# A nanobody against a universal stress protein

The starting design was a 113-residue nanobody that sat across two helical stretches and the adjoining loops of its target, a nucleotide-binding UspA-family universal stress protein from Loktanella salsilacus. Every structure and binding outcome described here was computed, not measured.

Target: MITKVMVCFDGSDHAVSALLNAADLAQKYQAALDVATVMHIDMNAIAVGGSAVMIPIHEEEAKANAEAILENAAKLVQEAGYAAPSVHVLRGTPAEAILEHAKLTNADMIVAGRRGYGTLRGMLVGSVSQKLIAHATCPVLIT

Starting nanobody: DVQLQASGGGSVQAGGSLRLSCVASQNILNRYVMGWYRQVPGSQRERVALIYREVTFYAGSVEGRFTISRDNAKNSIYLQMNNLKPEDSAVYYCRAFLYGDYWGQGTQVTVSS

Predicted starting complex, target first:
Amino acid sequence: MITKVMVCFDGSDHAVSALLNAADLAQKYQAALDVATVMHIDMNAIAVGGSAVMIPIHEEEAKANAEAILENAAKLVQEAGYAAPSVHVLRGTPAEAILEHAKLTNADMIVAGRRGYGTLRGMLVGSVSQKLIAHATCPVLIT
Amino acid sequence: DVQLQASGGGSVQAGGSLRLSCVASQNILNRYVMGWYRQVPGSQRERVALIYREVTFYAGSVEGRFTISRDNAKNSIYLQMNNLKPEDSAVYYCRAFLYGDYWGQGTQVTVSS
């Protein structure tokens, strides 16, 4: 039984299609919709004791950007006539963060776009979507 | 500023068909979520159908009977309504949203028993 649909949203055109599909599916199943986006955190190398150490930079900006993306997603869902979703900012490596969040929240389905902003030209399916297909323990819908 | 003009409403007997048209004043069909909503007096507007790029979405009550489509050359979207039922009677509105939010004038659809 599907009671929670999670959708990955990065603000791209493919993500808009995925978001609307996820909202429509959630309504049809009378399930909760959870919209998640992964923060893009820049890393910078500095020397510590002769070794390179990666540190995050611009973290507050990355969080603000992720929150803006989610605010727009929630607005779009409600303007389309669907129930308001819950929203979550995730940290870490995109596919891993999405998979971990899905397990922690007991998502019954993950919806993702075929491509996101970081998809290489000529690729049919983005790297995040490929990893979700390979590693998710619940159904994955790629739209 | 975007203007939407809906047309094609009318009266028809149950089981009949109508085709609604909505013309946008600017070339926006690929950039916006386009759609049809309907309203019965005393109720909120309800989603009937949406189209975004090549993907379509339908309310359960109209799925299989209604088809949304677009013609980019005419800057228009359409709603083909088949096998109409009295409960489909409403004022139908077209809408464009995503980067803005625009509504057309309503067009009345009346389905008699």
């Amino acid at each position: 039984m599907i009671t929670k649909v999670m959708v990955c949203f990065d603000g791209s055109d493919h993500a808009v299609s995925a978001l609307l599909n996820a909202a429509d599916l959630a309504q049809k199943y009378q399930a909760a919709l959870d919209v998640a986006t992964v923060m893009h955190i820049d890393m910078n190398a500095i020397a510590v004791g002769g070794s390179a150490v990666m540190i995050p930079i611009h973290e507050e900006e990355a969080k603000a950007n992720a929150e803006a993306i989610l605010e727009n997603a929630a607005k779009l869902v409600q303007e389309a006539g669907y129930a308001a979703p819950s929203v979550h900012v995730l940290r870490g490596t995109p596919a891993e963060a999405i998979l971990e969040h899905a397990k922690l929240t007991n998502a019954d389905m993950i919806v993702a776009g075929r491509r996101g902003y970081g998809t290489l030209r000529g690729m049919l399916v983005g790297s995040v979507s490929q990893k979700l297909i390979a590693h998710a323990t619940c159904p994955v819908l790629i739209t | 500023d975007v203007q939407l003009q809906a047309s094609g409403g009318g009266s028809v007997q149950a089981g009949g068909s109508l085709r609604l048209s909505c013309v946008a004043s600017q070339n926006i069909l690929n950039r916006y979520v386009m759609g049809w909503y309907r309203q019965v007096p005393g109720s909120q507007r309800e989603r009937v159908a949406l189209i975004y790029r090549e993907v379509t979405f339908y309310a359960g009550s109209v799925e299989g009977r209604f088809t949304i489509s677009r013609d980019n050359a005419k800057n228009s979207i359409y709603l083909q309504m088949n096998n109409l039922k009295p409960e489909d009677s409403a004022v139908y509105y077209c809408r464009a949203f995503l980067y803005g939010d625009y509504w057309g004038q309503g067009t009345q659809v009346t389905v008699s028993s």

Numbering is sequential along each chain and follows no antibody scheme. The nanobody's Val33 in CDR1, with Tyr52 and Phe57 in CDR2, covered the target helix bearing Val16 and Leu20, while its Arg53 paired with target Asp13. In CDR3, Arg95, Phe97 and Leu98 met the helix bearing Leu76, Glu79 and Ala80. Framework residues Tyr37, Arg47 and Glu63 added polar contacts.

## The loops over the two helices

The first step changed the nanobody's tyrosine 58 to arginine, at a CDR2 position that only grazed target Asp24 and Lys28. Computed binding went down, and the variant had no reliable pose. Such marginal contacts did not explain the loss.

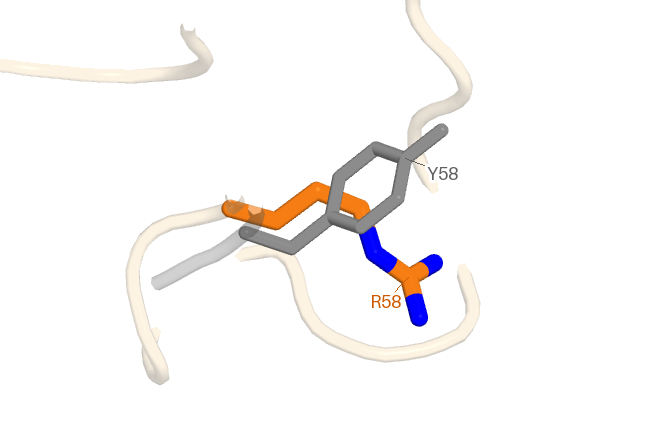
Tyrosine 58 to arginine, old side chain in gray and new in orange, with no target residue (blue in other close-ups) near enough to draw. The close-ups each come from a single predicted structure, whose polar contacts are dashed; the text counts only contacts that most of the models share.

The next step combined tyrosine 52 to phenylalanine with arginine 95 to leucine. Tyr52 had rested on target Val16, while Arg95 lay against target Glu79 and hydrogen-bonded to its backbone. Predicted affinity decreased, leaving no convincing complex. Removing a positive charge beside Glu79 may have mattered, but the two effects could not be separated here.

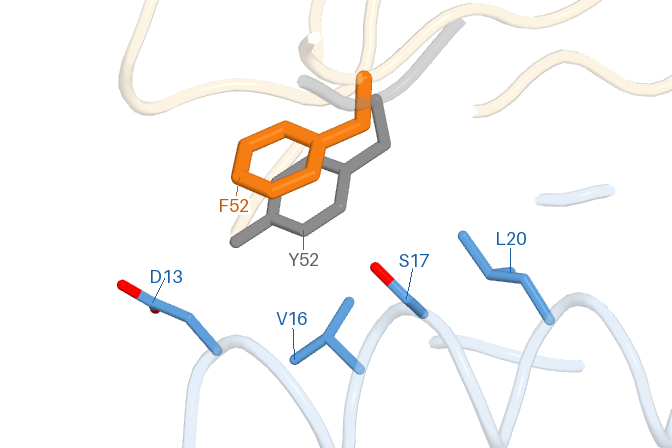
Tyrosine 52 to phenylalanine, overlaid on the earlier pose with target Asp13, Val16, Ser17 and Leu20.

Valine 33 to leucine came with aspartate 101 to glycine. Val33 had touched target Leu20, and Asp101 in CDR3 sat near the similarly charged target Glu79. This variant was predicted to bind more weakly and could not be placed reliably. Extra bulk or a looser CDR3 may have outweighed any relief of repulsion.

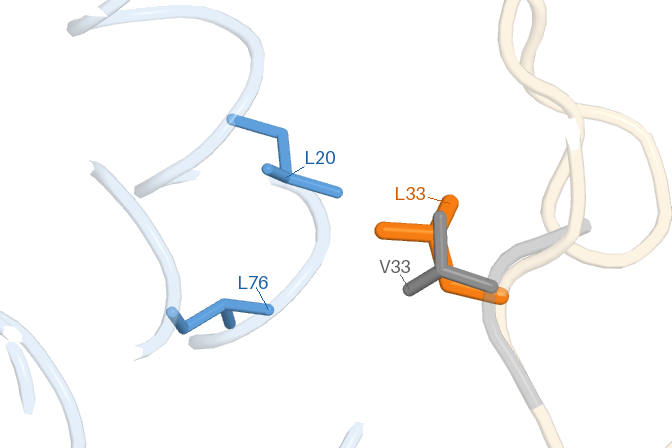
Valine 33 to leucine, overlaid on the earlier pose with target Leu20 and Leu76.

Arginine 95 to tyrosine and leucine 98 to aspartate then altered the residues lying on target Glu79 and Leu76, respectively. Computed binding went down, and the pose was uncertain. Together these substitutions made CDR3 more negative, probably a poor match for the target's acidic side chains.

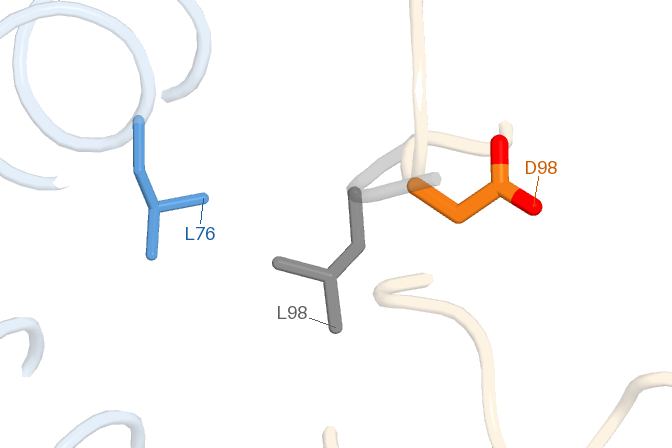
Leucine 98 to aspartate, overlaid on the earlier pose with target Leu76.

Phenylalanine 57 to methionine was paired with phenylalanine 97 to valine. The first ring had covered target Leu20, Asn21 and Asp24, and the second Leu76, Glu79 and Ala80. Predicted affinity decreased, with no clear binding arrangement. Lost packing at either site could have been responsible.

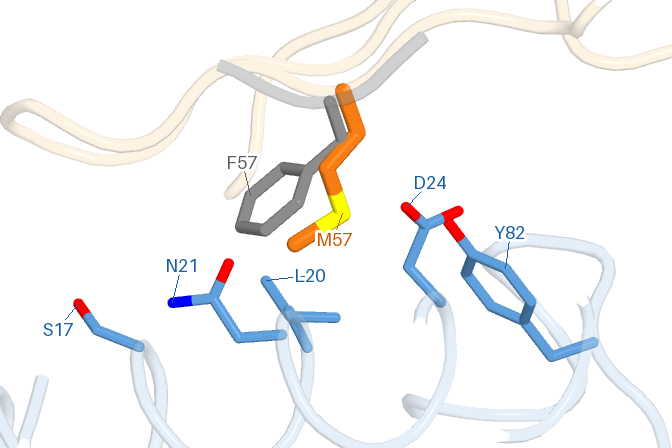
Phenylalanine 57 to methionine, beside target Leu20, Asn21, Asp24 and Tyr82.

Tyrosine 58 to proline revisited the glancing contact with target Asp24 and Lys28. Computed binding was essentially unchanged, so the starting design remained the running best. Proline skimmed the same residues, although the nanobody's Tyr37 lost its hydrogen bond to the target's Glu79 backbone. The aromatic ring at 58 therefore seemed dispensable.

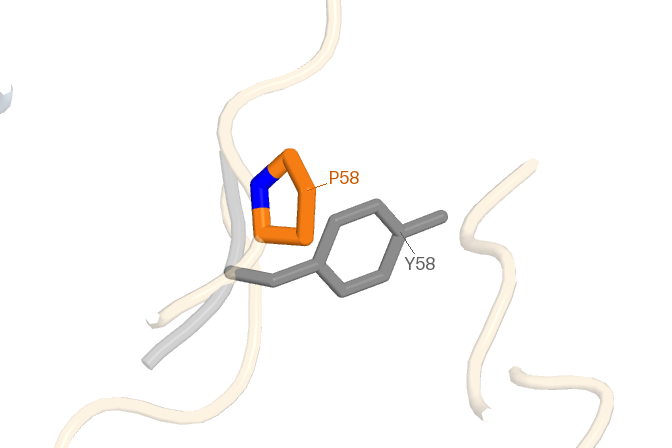
Tyrosine 58 to proline, with no target residue close enough to show.

## CDR3 and the rim of the site

Leucine 98 to arginine replaced a hydrophobic contact with target Leu76. Predicted affinity increased, and this variant became the running best. Arg98 reached a different patch, forming a salt bridge with target Asp13 and a hydrogen bond to the backbone of Gly11. Its length and positively charged tip probably made both possible.

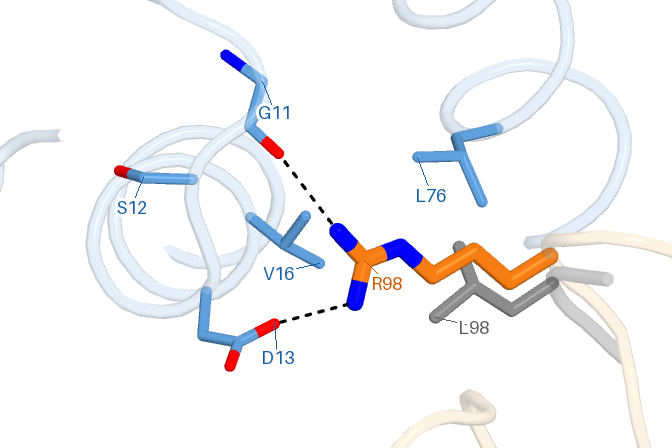
Leucine 98 to arginine, among target Gly11, Ser12, Asp13, Val16 and Leu76.

With Arg98 carried forward, the next step changed valine 55 to threonine, where CDR2 brushed target Ser17 and Asn21. Predicted affinity held about level, and valine was kept. Threonine remained just as peripheral, its hydroxyl apparently finding no partner, while the nanobody's Tyr52 lost contact with target Ser17.

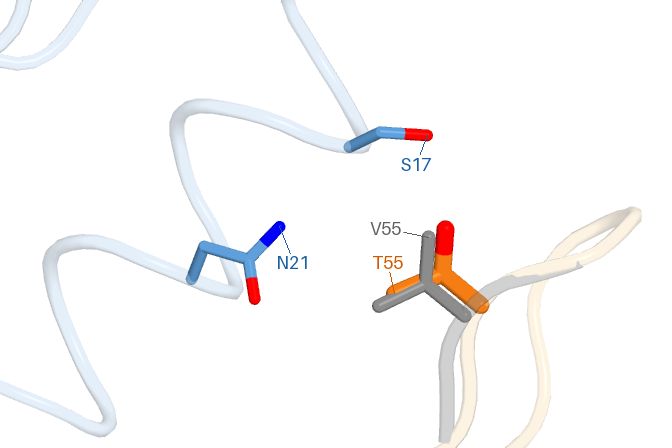
Valine 55 to threonine, near target Ser17 and Asn21.

Arginine 98 to glutamine put a neutral amide in place of the group linked to target Gly11 and Asp13. Computed binding went down sharply, and no dependable pose emerged. Glutamine can donate hydrogen bonds, so the likely deficit was charge, reach or both.

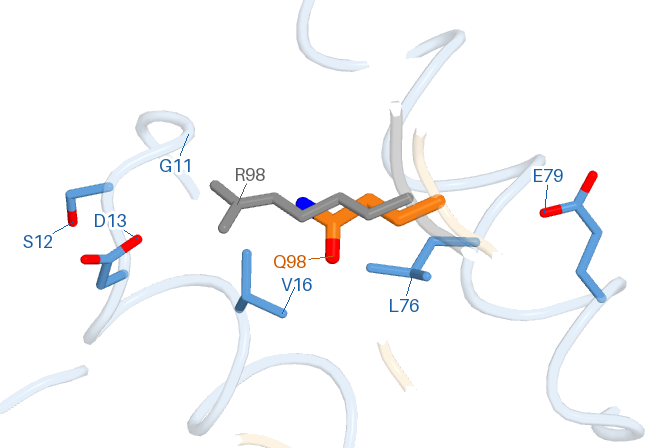
Arginine 98 to glutamine, with target Gly11, Asp13, Leu76 and Glu79.

Arginine 95 to leucine was then made alone, at the contact with target Glu79. The variant was predicted to bind far more weakly, and its placement was unresolved. This isolated the importance of Arg95, presumably because leucine offered neither its charge nor its hydrogen bond.

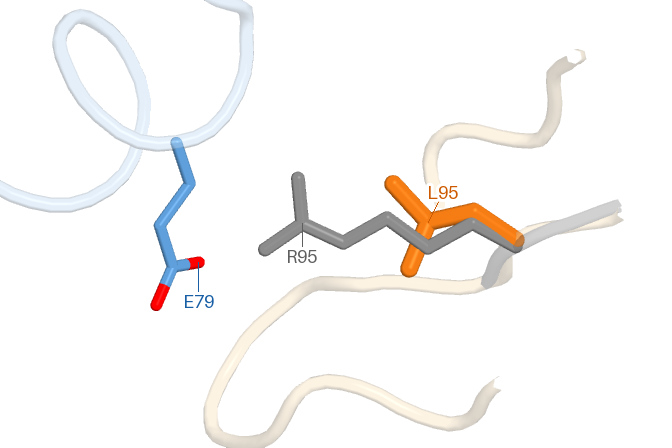
Arginine 95 to leucine, overlaid on the earlier pose with target Glu79.

## CDR2 and the surface around target Leu20

Phenylalanine 57 to tyrosine added a hydroxyl to the ring lying over target Leu20, Asn21 and Asp24. Predicted affinity decreased. Yet Tyr57 kept that packing and added hydrogen bonds to the Leu20 and Asn21 backbones and the Asn21 side chain. The contacts did not explain the result, though the new bonds may not have repaid the cost of stripping water from the hydroxyl.

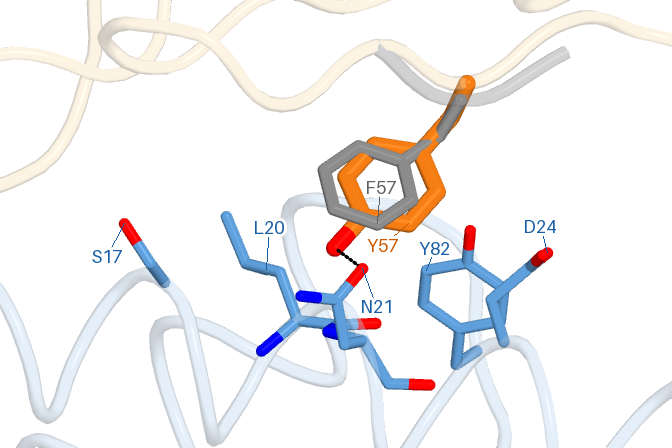
Phenylalanine 57 to tyrosine, beside target Ser17, Leu20, Asn21 and Asp24.

Phenylalanine 57 to leucine put a smaller, branched side chain on the same patch. Computed binding went up greatly, and Leu57 joined Arg98 in the running best. Leucine still touched target Leu20 and Asp24, while the nanobody's Tyr52 gained packing against Leu20 and its Val55 against Ser17 and Asn21. Removing the ring probably let neighbouring CDR2 residues settle onto the helix.

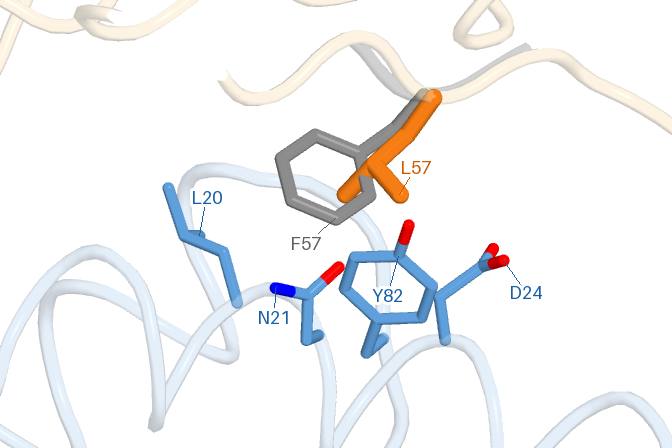
Phenylalanine 57 to leucine, with target Leu20, Asn21, Asp24 and Tyr82.

Next came tyrosine 52 to phenylalanine together with leucine 57 to asparagine. By now Tyr52 hydrogen-bonded to target Asp13 and lay against Val16, Ser17 and Leu20, while Leu57 touched Leu20 and Asp24. The variant was predicted to bind more tightly, and both substitutions entered the running best.

The pose shifted. Phe52 rested on target Asp13 and Val16, and Asn57 hydrogen-bonded to target Tyr82 and the Ala80 backbone. The nanobody's Arg95 gained a salt bridge to Glu79, and its Arg98 added packing on Asp13. Framework Arg47 gained packing on target Ala80 but lost its packing on Tyr82 and a hydrogen bond to Gln27, while the nanobody's Val33 left Leu20. The gain probably reflected this whole rearrangement, and neither substitution could be credited alone.

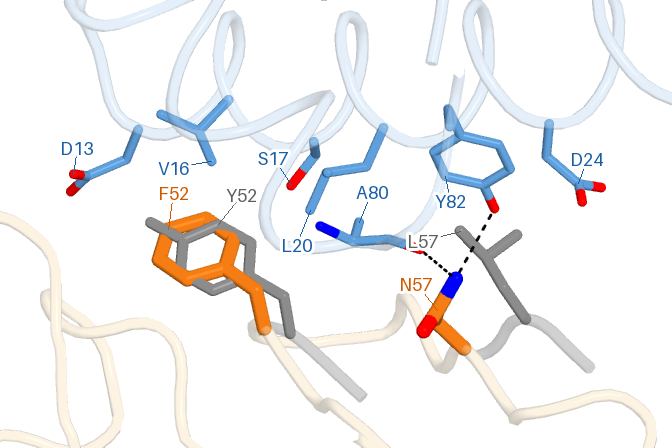
Tyrosine 52 to phenylalanine and leucine 57 to asparagine, with target Asp13, Val16, Leu20, Ala80 and Tyr82.

On that design, valine 55 to tyrosine was combined with arginine 95 to glycine. Val55 had sat against target Ser17 and Leu20, and Arg95 had paired with Glu79. Predicted affinity decreased steeply. In a shifted pose, Tyr55 touched target Leu20 and Tyr82 and hydrogen-bonded to the latter, but Gly95 made no lasting contact. The nanobody's Phe52 came off Asp13, and its Phe97 off Leu76 and Glu79. Losing the arginine was a plausible cause, though the bulky tyrosine may have contributed.

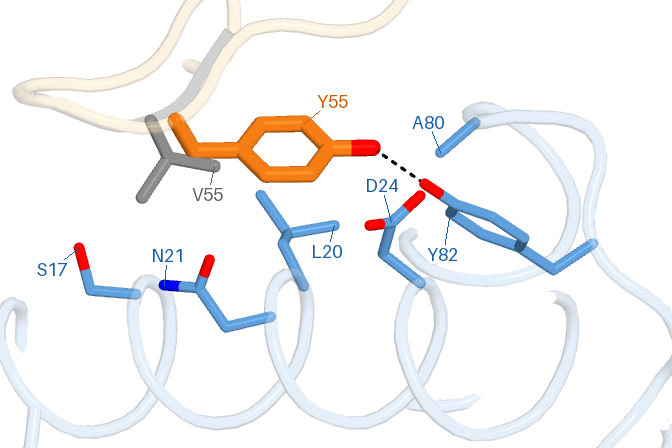
Valine 55 to tyrosine, among target Ser17, Leu20, Ala80 and Tyr82.

## Around target Leu76 and the acidic side chains

Valine 33 to histidine changed a CDR1 residue that now only skirted target Leu76. Computed binding went down a long way, with no well-defined complex. That faint contact explained little, but the position may have lacked room for a larger side chain.

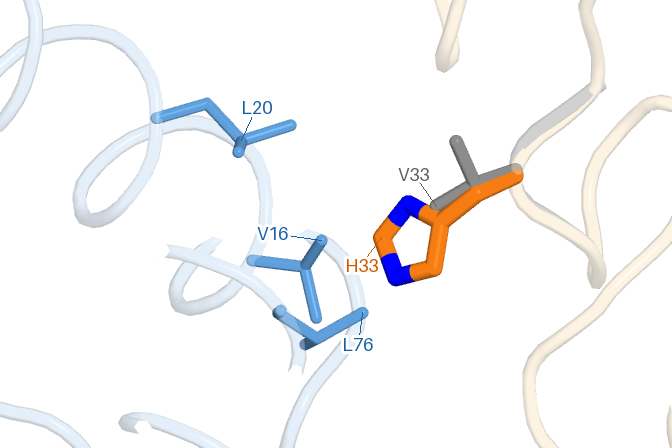
Valine 33 to histidine, overlaid on the earlier pose with target Val16, Leu20 and Leu76.

Arginine 95 to glutamine exchanged the salt-bridge partner of target Glu79 for a neutral polar residue. A large decrease in predicted affinity followed, and the pose became uncertain. Taken with the leucine result, this suggested a need for arginine's charge and length.

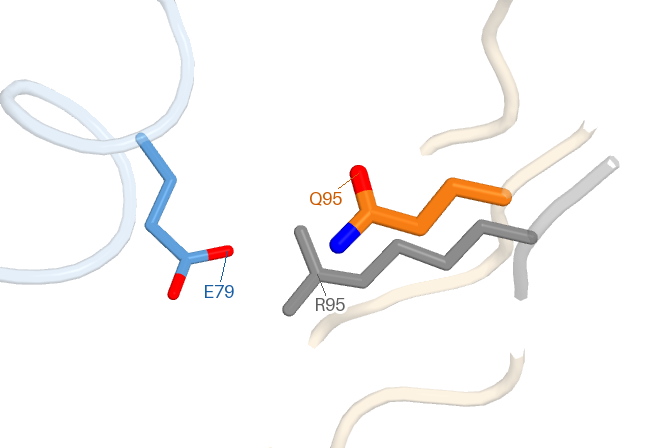
Arginine 95 to glutamine, beside target Glu79.

Arginine 98 to leucine restored the starting residue where arginine had engaged target Gly11 and Asp13. The variant was predicted to bind more weakly. Leu98 returned to target Leu76, as did contact from the nanobody's Val33, while its Tyr37 and Arg47 gained hydrogen bonds to the Glu79 side chain and backbone, respectively. These apparently did not make up for the arginine's interactions.

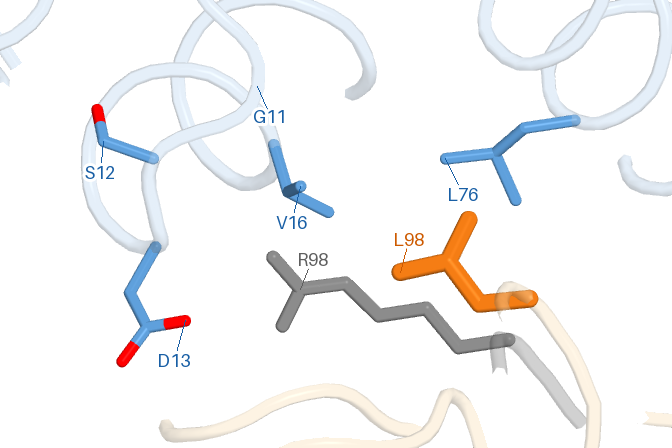
Arginine 98 to leucine, with target Gly11, Asp13, Val16 and Leu76.

Arginine 98 to asparagine placed a short amide at the same contact with target Gly11 and Asp13. Computed binding went down heavily, and no trustworthy pose was found. Like glutamine, asparagine probably supplied neither arginine's salt bridge nor leucine's alternative hydrophobic contact.

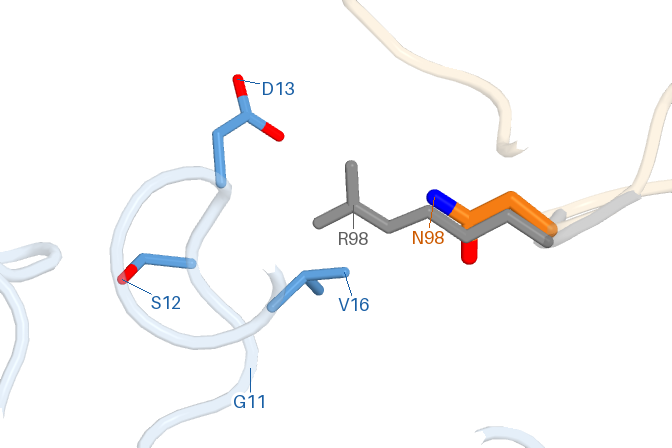
Arginine 98 to asparagine, overlaid on the earlier pose with target Gly11, Ser12, Asp13 and Val16.

## The interface as a whole

The best design carried tyrosine 52 to phenylalanine, phenylalanine 57 to asparagine (by way of leucine) and leucine 98 to arginine. It was predicted to bind far more tightly than the start, with a confidently modelled interface.

Final nanobody: DVQLQASGGGSVQAGGSLRLSCVASQNILNRYVMGWYRQVPGSQRERVALIFREVTNYAGSVEGRFTISRDNAKNSIYLQMNNLKPEDSAVYYCRAFRYGDYWGQGTQVTVSS

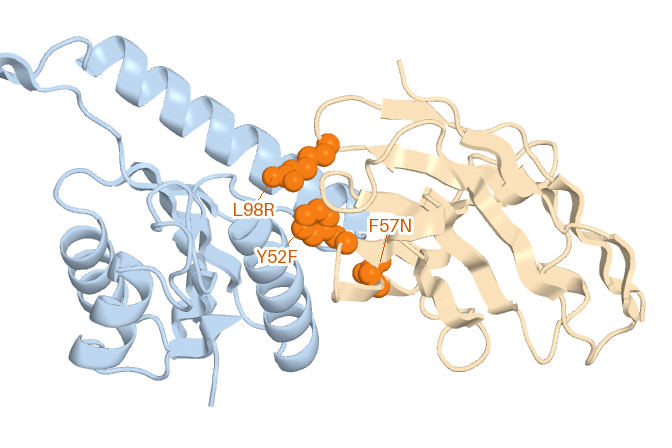
The final complex, with the target pale blue, the nanobody pale orange and the substituted side chains as orange spheres.

The predictions favored long, positive side chains facing the target's acids: nanobody Arg53 and Arg98 at Asp13, and Arg95 at Glu79. They also favored hydrophobic cover on both helices, with Phe52 on target Asp13 and Val16, Val55 on Ser17 and Leu20, and Phe97 on Leu76 and Glu79. The nanobody's Leu50 and Arg47 met target Ala80, although positions 47, 50 and 53 were never varied. At 57, leucine was preferred to either aromatic residue, and asparagine accompanied by Phe52 did better still, bonding to target Ala80 and Tyr82.

The predictions argued against neutral replacements for Arg95 or Arg98, against a more acidic CDR3 and, more tentatively, against extra bulk at 33. They also warned against choosing a side chain for its hydrogen bonds alone, since tyrosine at 57 added bonds and still lowered computed binding.